The target is the oxoglutarate dehydrogenase inhibitor of Tetrasphaera australiensis, or one domain of it: MAPADRPWLEIDGDRYPLIGPTTVLGRDTGASIILDDANISRRHCEIRVTADGPHLVARIKDLGSTNGTWVNGGRADSLLLKTGDRITIGQTALIFHAGRR

The starting binder is an antibody Fv: VH: EVQLQESGPSLVKPSQTLSLTCSVTGDSVTNNDWSWIRKFPGNKLEYMGYIDFLGETDYHPSLKSRISITRDTSKNQYYLQLNSVTTEDTATYYCASFDFNVWGAGTTVTVSS VL: DIVLTQSPATLSVTPGDSVSLSCRASQSVGQWLHWYQQKSHESPRLLIKYANRRASGIPSRFSGSGSGTDFTLSINSVETEDFGMYFCQQVDEDPFTFGGGTKLEIK

This is the structural model for those sequences.
């Protein structure tokens, strides 16, 4: 599956494909996607991608963040994502896309 | 930090099978997607294929009939097998993460009688 | 297959010069283009991912721009360690083809 066909996050108009099974979002240089936002924890949340038959599905999980992980305005501990879901961590907004296939 | 190291023969005879190993340290081989790339004499790079975190593979169409990429989770390695090699397969072979952030040092394979 | 045409084939410069390297795709690849540096006897080094995002540890003198079919790698104030080969690669559709490269050499 090409990067363009993988699930991806939209951040400030840029596309961040989710490569591999686990993507950690955080402020720390050890995160998979590093966000320059003081209100984001060093390891804030993760998105885990798994197979559901022919499709890839994604679950976001909060990793004990200080300010929480918010999906469509609601605080989430663990949640299955769908295309168009708006994720807010700190002051950063992201949009999830399930990809093309 | 993730590190990759290729190993295998430096000389293979035509019609034989080229087999290379990529040893992964610093993370599990099941926690990423992994690629093989080669560089021909004359500085031409070719993406050969990958194995994803689910164990599914995708190969360059020109190689599909003779290439195999596999992995062994207990050894934390993934492999390239290229059947029926010719002198045109002489190249430096690299393993790399699928996002291309991490590359092995490369191993040069010559196919010659 | 998507053909990537890099120009110029060779670029001779003096350290301190600023340069631009071109990569043109035979069809649109959106933002799905990477740039690599490869010095003699080394593995490729990812410089720019997805057209304009600097990879981790890459100096700020490197930048990428463009989308669709026309892409540029810019090096502001070339340093002596920058000489070598530069490749673009599209990652939009299989097979993920590379350009033929641009050799950056000392004048």

The site combines the target's N-terminal stretch, Met1 to Arg6, a strand and loop from Arg15 to Pro21, and a neighbouring strand bearing Val49. It offers nonpolar surface with arginines alongside. Binder residues are labelled heavy or light and numbered sequentially along each chain; unlabelled residues are the target's. All structures, and the effect of every mutation, are computed by a model rather than measured.

Q: What does light Trp32→Gly, in CDR-L1, do to the starting design?

A: Predicted affinity is lower. The tryptophan lies against Pro3, Ala4, Arg15 and Pro17, whereas glycine makes no lasting contact. The pose shifts, and heavy Phe98 and light Val91 lose Pro3. The broad ring probably braces two segments of the target at once. The starting design remains the running best.

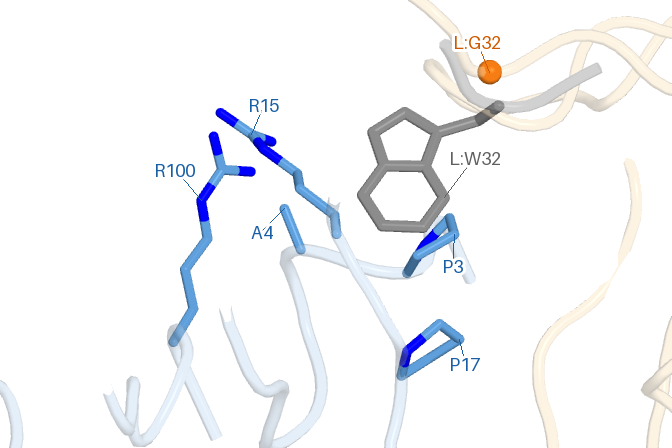
Light Trp32→Gly near Pro3, Ala4, Arg15 and Pro17, with the old side chain gray, the new residue orange and the target blue. Dashes in these pictures mark polar contacts in a single prediction; the text follows the consensus of the predictions, so the two can differ.

Q: How does light Tyr50→Arg, in CDR-L2, fare?

A: It is predicted to bind worse and is dropped. The tyrosine rests on Pro17; arginine moves to Tyr16, while light Trp32 loses Pro3 and Ala4. A flexible cation may be a poor substitute for a ring so near Arg15.

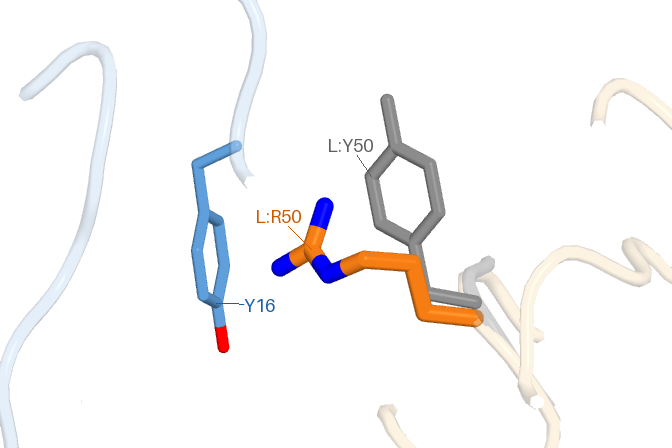
Light Tyr50→Arg beside Tyr16, with the old binder laid onto the new pose.

Q: What about light Arg53→Gln, in the same loop?

A: Predicted affinity is much higher, and this becomes the running best. Glutamine preserves the hydrogen bond to the Arg15 backbone and trades contact with Tyr16 for Asp14 and Arg15. Light Gln31 gains a hydrogen bond to Arg15, although a few nonpolar contacts elsewhere lapse. Plausibly, the neutral amide keeps the useful bond without setting one positive charge beside another.

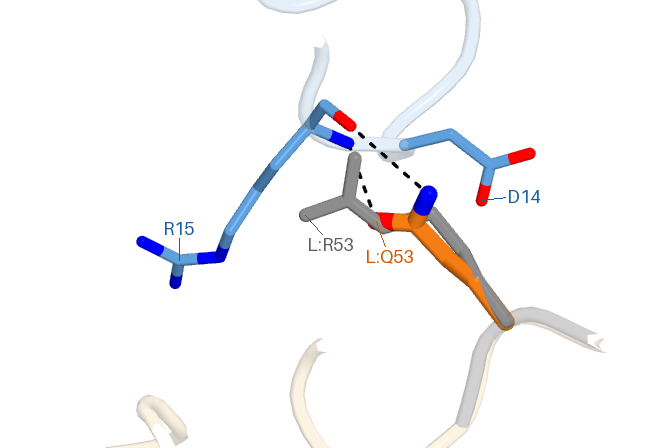
Light Arg53→Gln beside Asp14 and Arg15, with the old binder laid onto the new pose.

Q: What happens when heavy Phe53→Gln, in CDR-H2, joins light Gln53→Asn?

A: The mutant scores far below the running best, and the model cannot place it reliably. Heavy Phe53 had covered Gly20, Pro21 and Val49, a greasy patch unlikely to suit an amide. Light Asn53 may also be too short to reach the Arg15 backbone. Either could be responsible, and neither is kept.

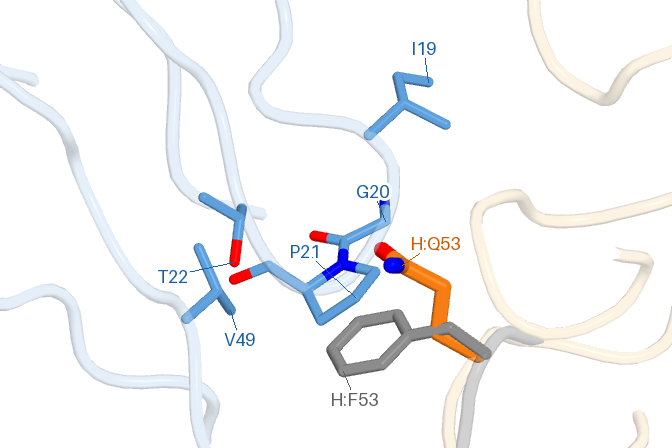
Heavy Phe53→Gln near Gly20, Pro21 and Val49, with the mutant laid onto the earlier pose.

Q: How does heavy Asp99→Tyr, in CDR-H3, fare with light Asp94→Leu, in CDR-L3?

A: The pair is predicted to bind better, and both mutations enter the running best. Heavy Asp99 touched only Ile19, whereas tyrosine spans Pro3, Pro17 and Ile19. Light Asp94 merely grazed Met1, and leucine settles against it. Each replaces a charge facing nonpolar surface with a side chain that can cover it, a likely source of the gain, though their shares cannot be separated.

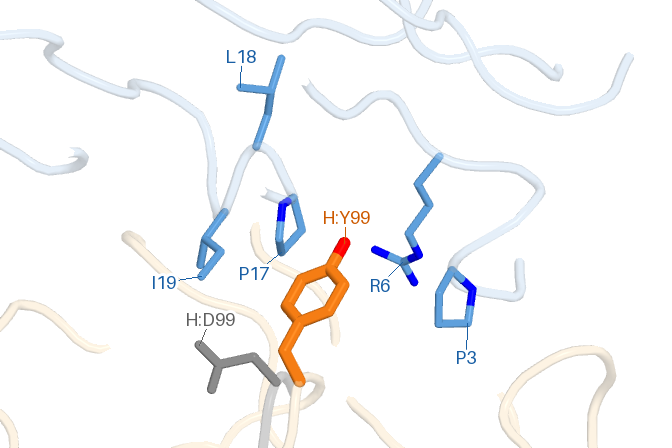
Heavy Asp99→Tyr among Pro3, Pro17 and Ile19.

Q: What follows from light Gly30→Asp, in CDR-L1, with light Val91→Ile, in CDR-L3?

A: Predicted affinity is about the same, so the running best stands. Where glycine had no stable contact, aspartate forms a salt bridge with Arg15, but light Gln31 loses its hydrogen bond to that arginine. One polar contact may simply replace another. Isoleucine sits on Pro3 as valine did.

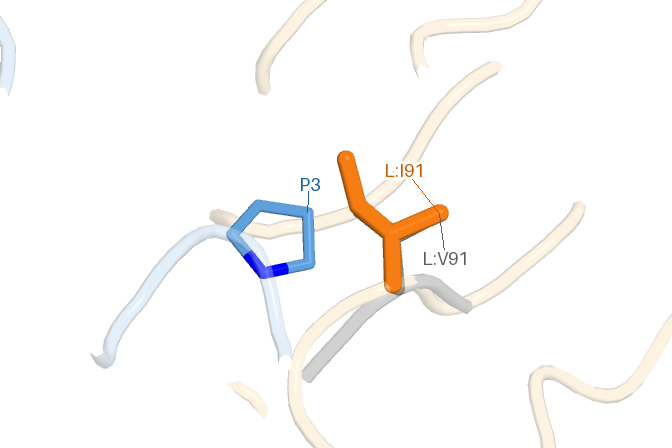
Light Val91→Ile against Pro3.

Q: What is the effect of light Asp92→Ser, in CDR-L3?

A: It is predicted to be very harmful and is discarded. Aspartate holds Arg100 through both a backbone hydrogen bond and a salt bridge, and serine retains only the former. Heavy Tyr50 also loses its hydrogen bond to Arg6. The negative charge appears to be an important anchor.

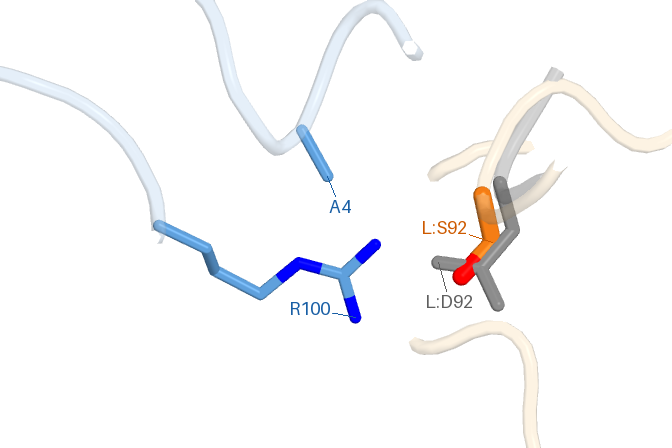
Light Asp92→Ser near Ala4 and Arg100.

Q: And the neighbouring light Glu93→Ser?

A: This is predicted to be harmless but no improvement, and the running best is unchanged. Both side chains only brush Ala2. The glutamate has no charged partner on the target, which probably explains why its charge is dispensable.

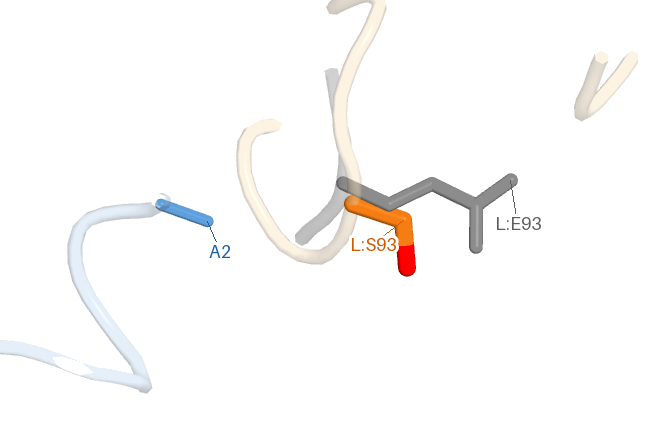
Light Glu93→Ser beside Ala2.

Q: What if light Val91→Ile and light Asp92→Ser come together?

A: The mutant is inferior by the score and is set aside. Isoleucine maintains the Pro3 contact. Serine keeps the backbone bond to Arg100 and now adds a second hydrogen bond, but the salt bridge is gone. That extra bond may explain why the drop is smaller than with serine alone.

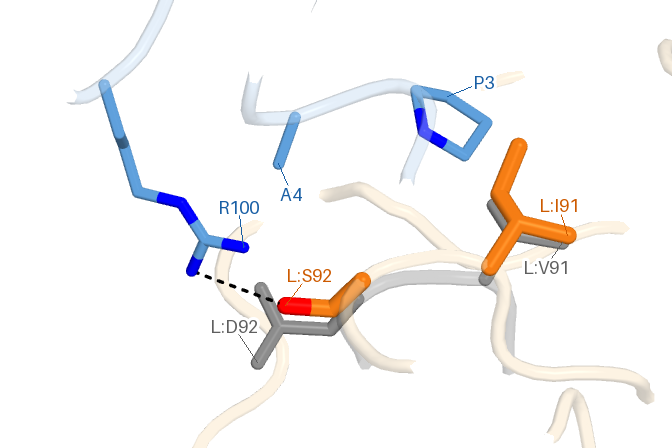
Light Val91→Ile and light Asp92→Ser near Pro3, Ala4 and Arg100.

Q: How does heavy Phe53→Leu fare with heavy Tyr99→Ser?

A: Predicted affinity is far lower, and neither is carried forward. The pose moves, with leucine leaving Gly20 and Pro21 to lie on Val49, Thr50 and Leu56. Serine retains Ile19 but misses Pro3 and Pro17. Hydrogen bonds to Arg6 and Arg15 also disappear. Losing either ring could have unsettled the fit.

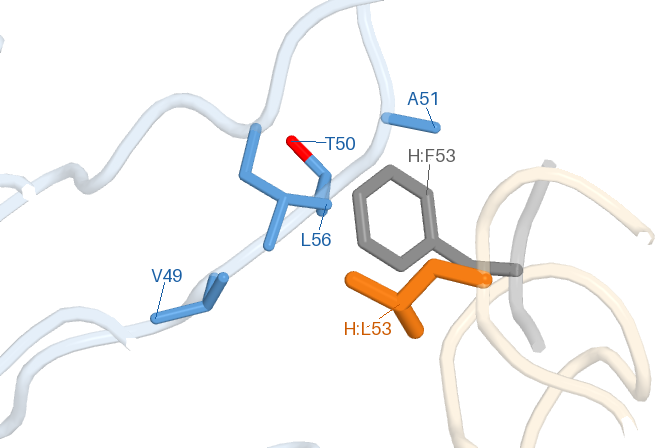
Heavy Phe53→Leu near Val49, Thr50 and Leu56, with the old binder laid onto the new pose.

Q: What does heavy Asn32→Leu, in CDR-H1, do?

A: It is predicted to bind much worse, so asparagine stays. Both residues contact Ile19, and no contact is lost elsewhere, so the contacts do not explain the drop. A nonpolar neighbour evidently does not guarantee that a greasier side chain will score well.

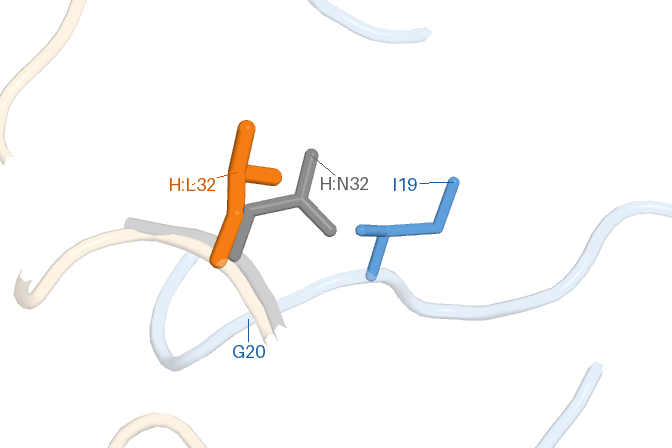
Heavy Asn32→Leu beside Ile19 and Gly20.

Q: What comes of heavy Phe53→Leu with light Tyr50→Trp?

A: The pair scores far below the running best and is not kept. No dependable pose emerges, so the new contacts are unknown. Leucine may cover Gly20, Pro21 and Val49 less well than the flat ring, or tryptophan may crowd Arg15, where light Tyr50 now rests.

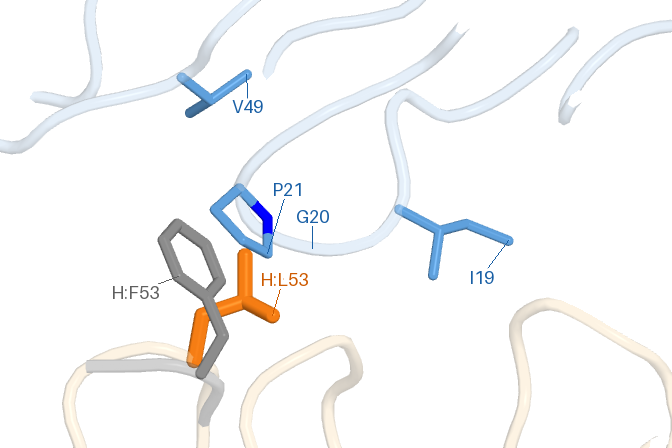
Heavy Phe53→Leu near Gly20, Pro21 and Val49, with the mutant laid onto the earlier pose.

Q: How do heavy Tyr50→His, in CDR-H2, and heavy Phe98→Trp, in CDR-H3, fare together?

A: Predicted affinity is lower, and the running best holds. The tyrosine forms hydrogen bonds to Arg6 and the Met1 backbone; the shorter histidine makes neither and hardly reaches Met1. Tryptophan keeps phenylalanine's contacts with Pro3 and Arg6 and adds Met1 and Ala2. The lost bonds may outweigh the added surface, though the larger ring could also fit poorly.

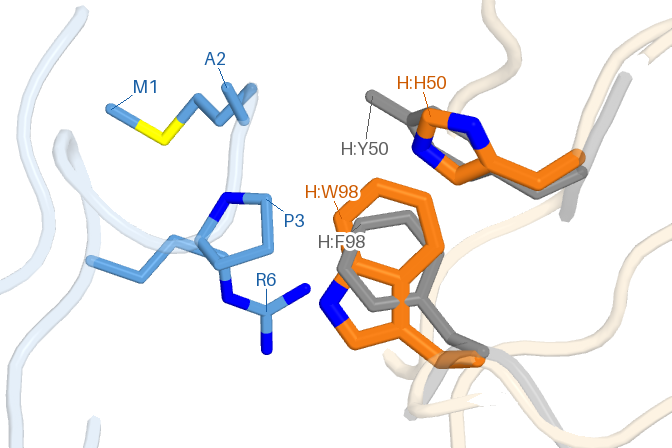
Heavy Tyr50→His and heavy Phe98→Trp around Met1, Ala2, Pro3 and Arg6.

Q: What about heavy Thr30→Asn, in CDR-H1, with heavy Tyr99→Ile?

A: The mutant is far inferior by the score and is dropped. Heavy position 30 only skims Pro21 either way. Isoleucine keeps Ile19 but gives up Pro3 and Pro17, and other binder residues lose contacts with Met1, Arg6 and Trp8. Removing the tyrosine is the likelier cause, suggesting that reach and shape matter as well as hydrophobicity.

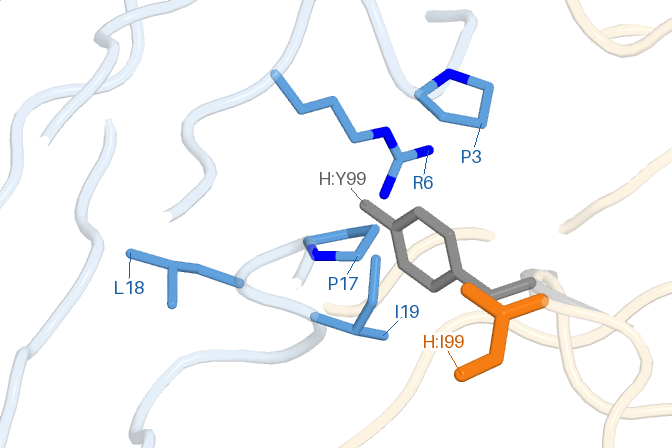
Heavy Tyr99→Ile among Pro3, Pro17 and Ile19.

Q: What is the effect of light Asp92→Glu?

A: It scores about level with the running best, which is retained. Glutamate preserves both the backbone hydrogen bond and the salt bridge to Arg100. Together with the serine mutants, this suggests that charge matters here more than exact length.

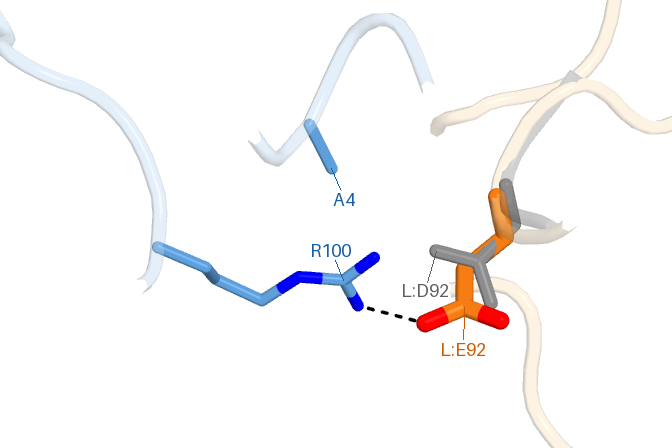
Light Asp92→Glu near Ala4 and Arg100.

Q: What does heavy Phe98→Lys do?

A: It is predicted to bind far worse, with no reliable placement on the target, and is discarded. Phenylalanine lies against Pro3 and Arg6. Lysine probably removes the flat surface that suits the proline while bringing a positive charge up to the arginine.

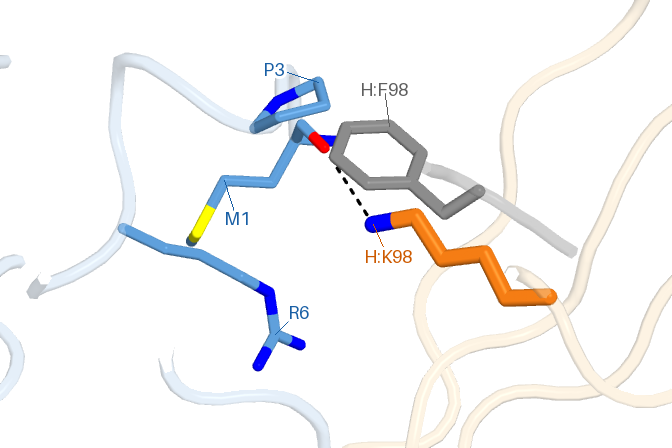
Heavy Phe98→Lys near Met1, Pro3 and Arg6.

The best design overall carries light Arg53→Gln, light Asp94→Leu and heavy Asp99→Tyr. It has a confidently modelled interface and is predicted to bind far better than the starting design: VH: EVQLQESGPSLVKPSQTLSLTCSVTGDSVTNNDWSWIRKFPGNKLEYMGYIDFLGETDYHPSLKSRISITRDTSKNQYYLQLNSVTTEDTATYYCASFYFNVWGAGTTVTVSS VL: DIVLTQSPATLSVTPGDSVSLSCRASQSVGQWLHWYQQKSHESPRLLIKYANQRASGIPSRFSGSGSGTDFTLSINSVETEDFGMYFCQQVDELPFTFGGGTKLEIK

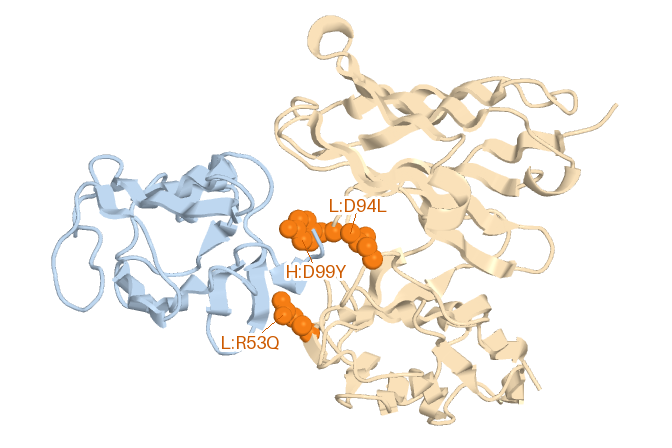
The final complex, with the target pale blue, the binder pale orange and the side chains that differ from the start as orange spheres.

The predictions favor aromatic rings over this target's nonpolar surface. Light Trp32, heavy Phe98 and heavy Tyr99 gather around Pro3, with the tyrosine also reaching Pro17 and Ile19. Heavy Phe53 covers Gly20, Pro21 and Val49, and light Leu94 meets Met1. The support for heavy Phe53, heavy Tyr99 and light Leu94 comes only from paired mutations.

Around the arginines, the predictions favor acidic or neutral partners: aspartate or glutamate at light 92 for Arg100, and glutamine at light 53 for the Arg15 backbone. Arg6 is held by a salt bridge from heavy Asp33, which is untested, and a hydrogen bond from heavy Tyr50. Light 93 tolerates the loss of its charge.

The changes to avoid, by these predictions, are shrinking the rings, removing the acid at light 92, putting leucine at heavy 32, and placing positive charges near Arg6 or Arg15.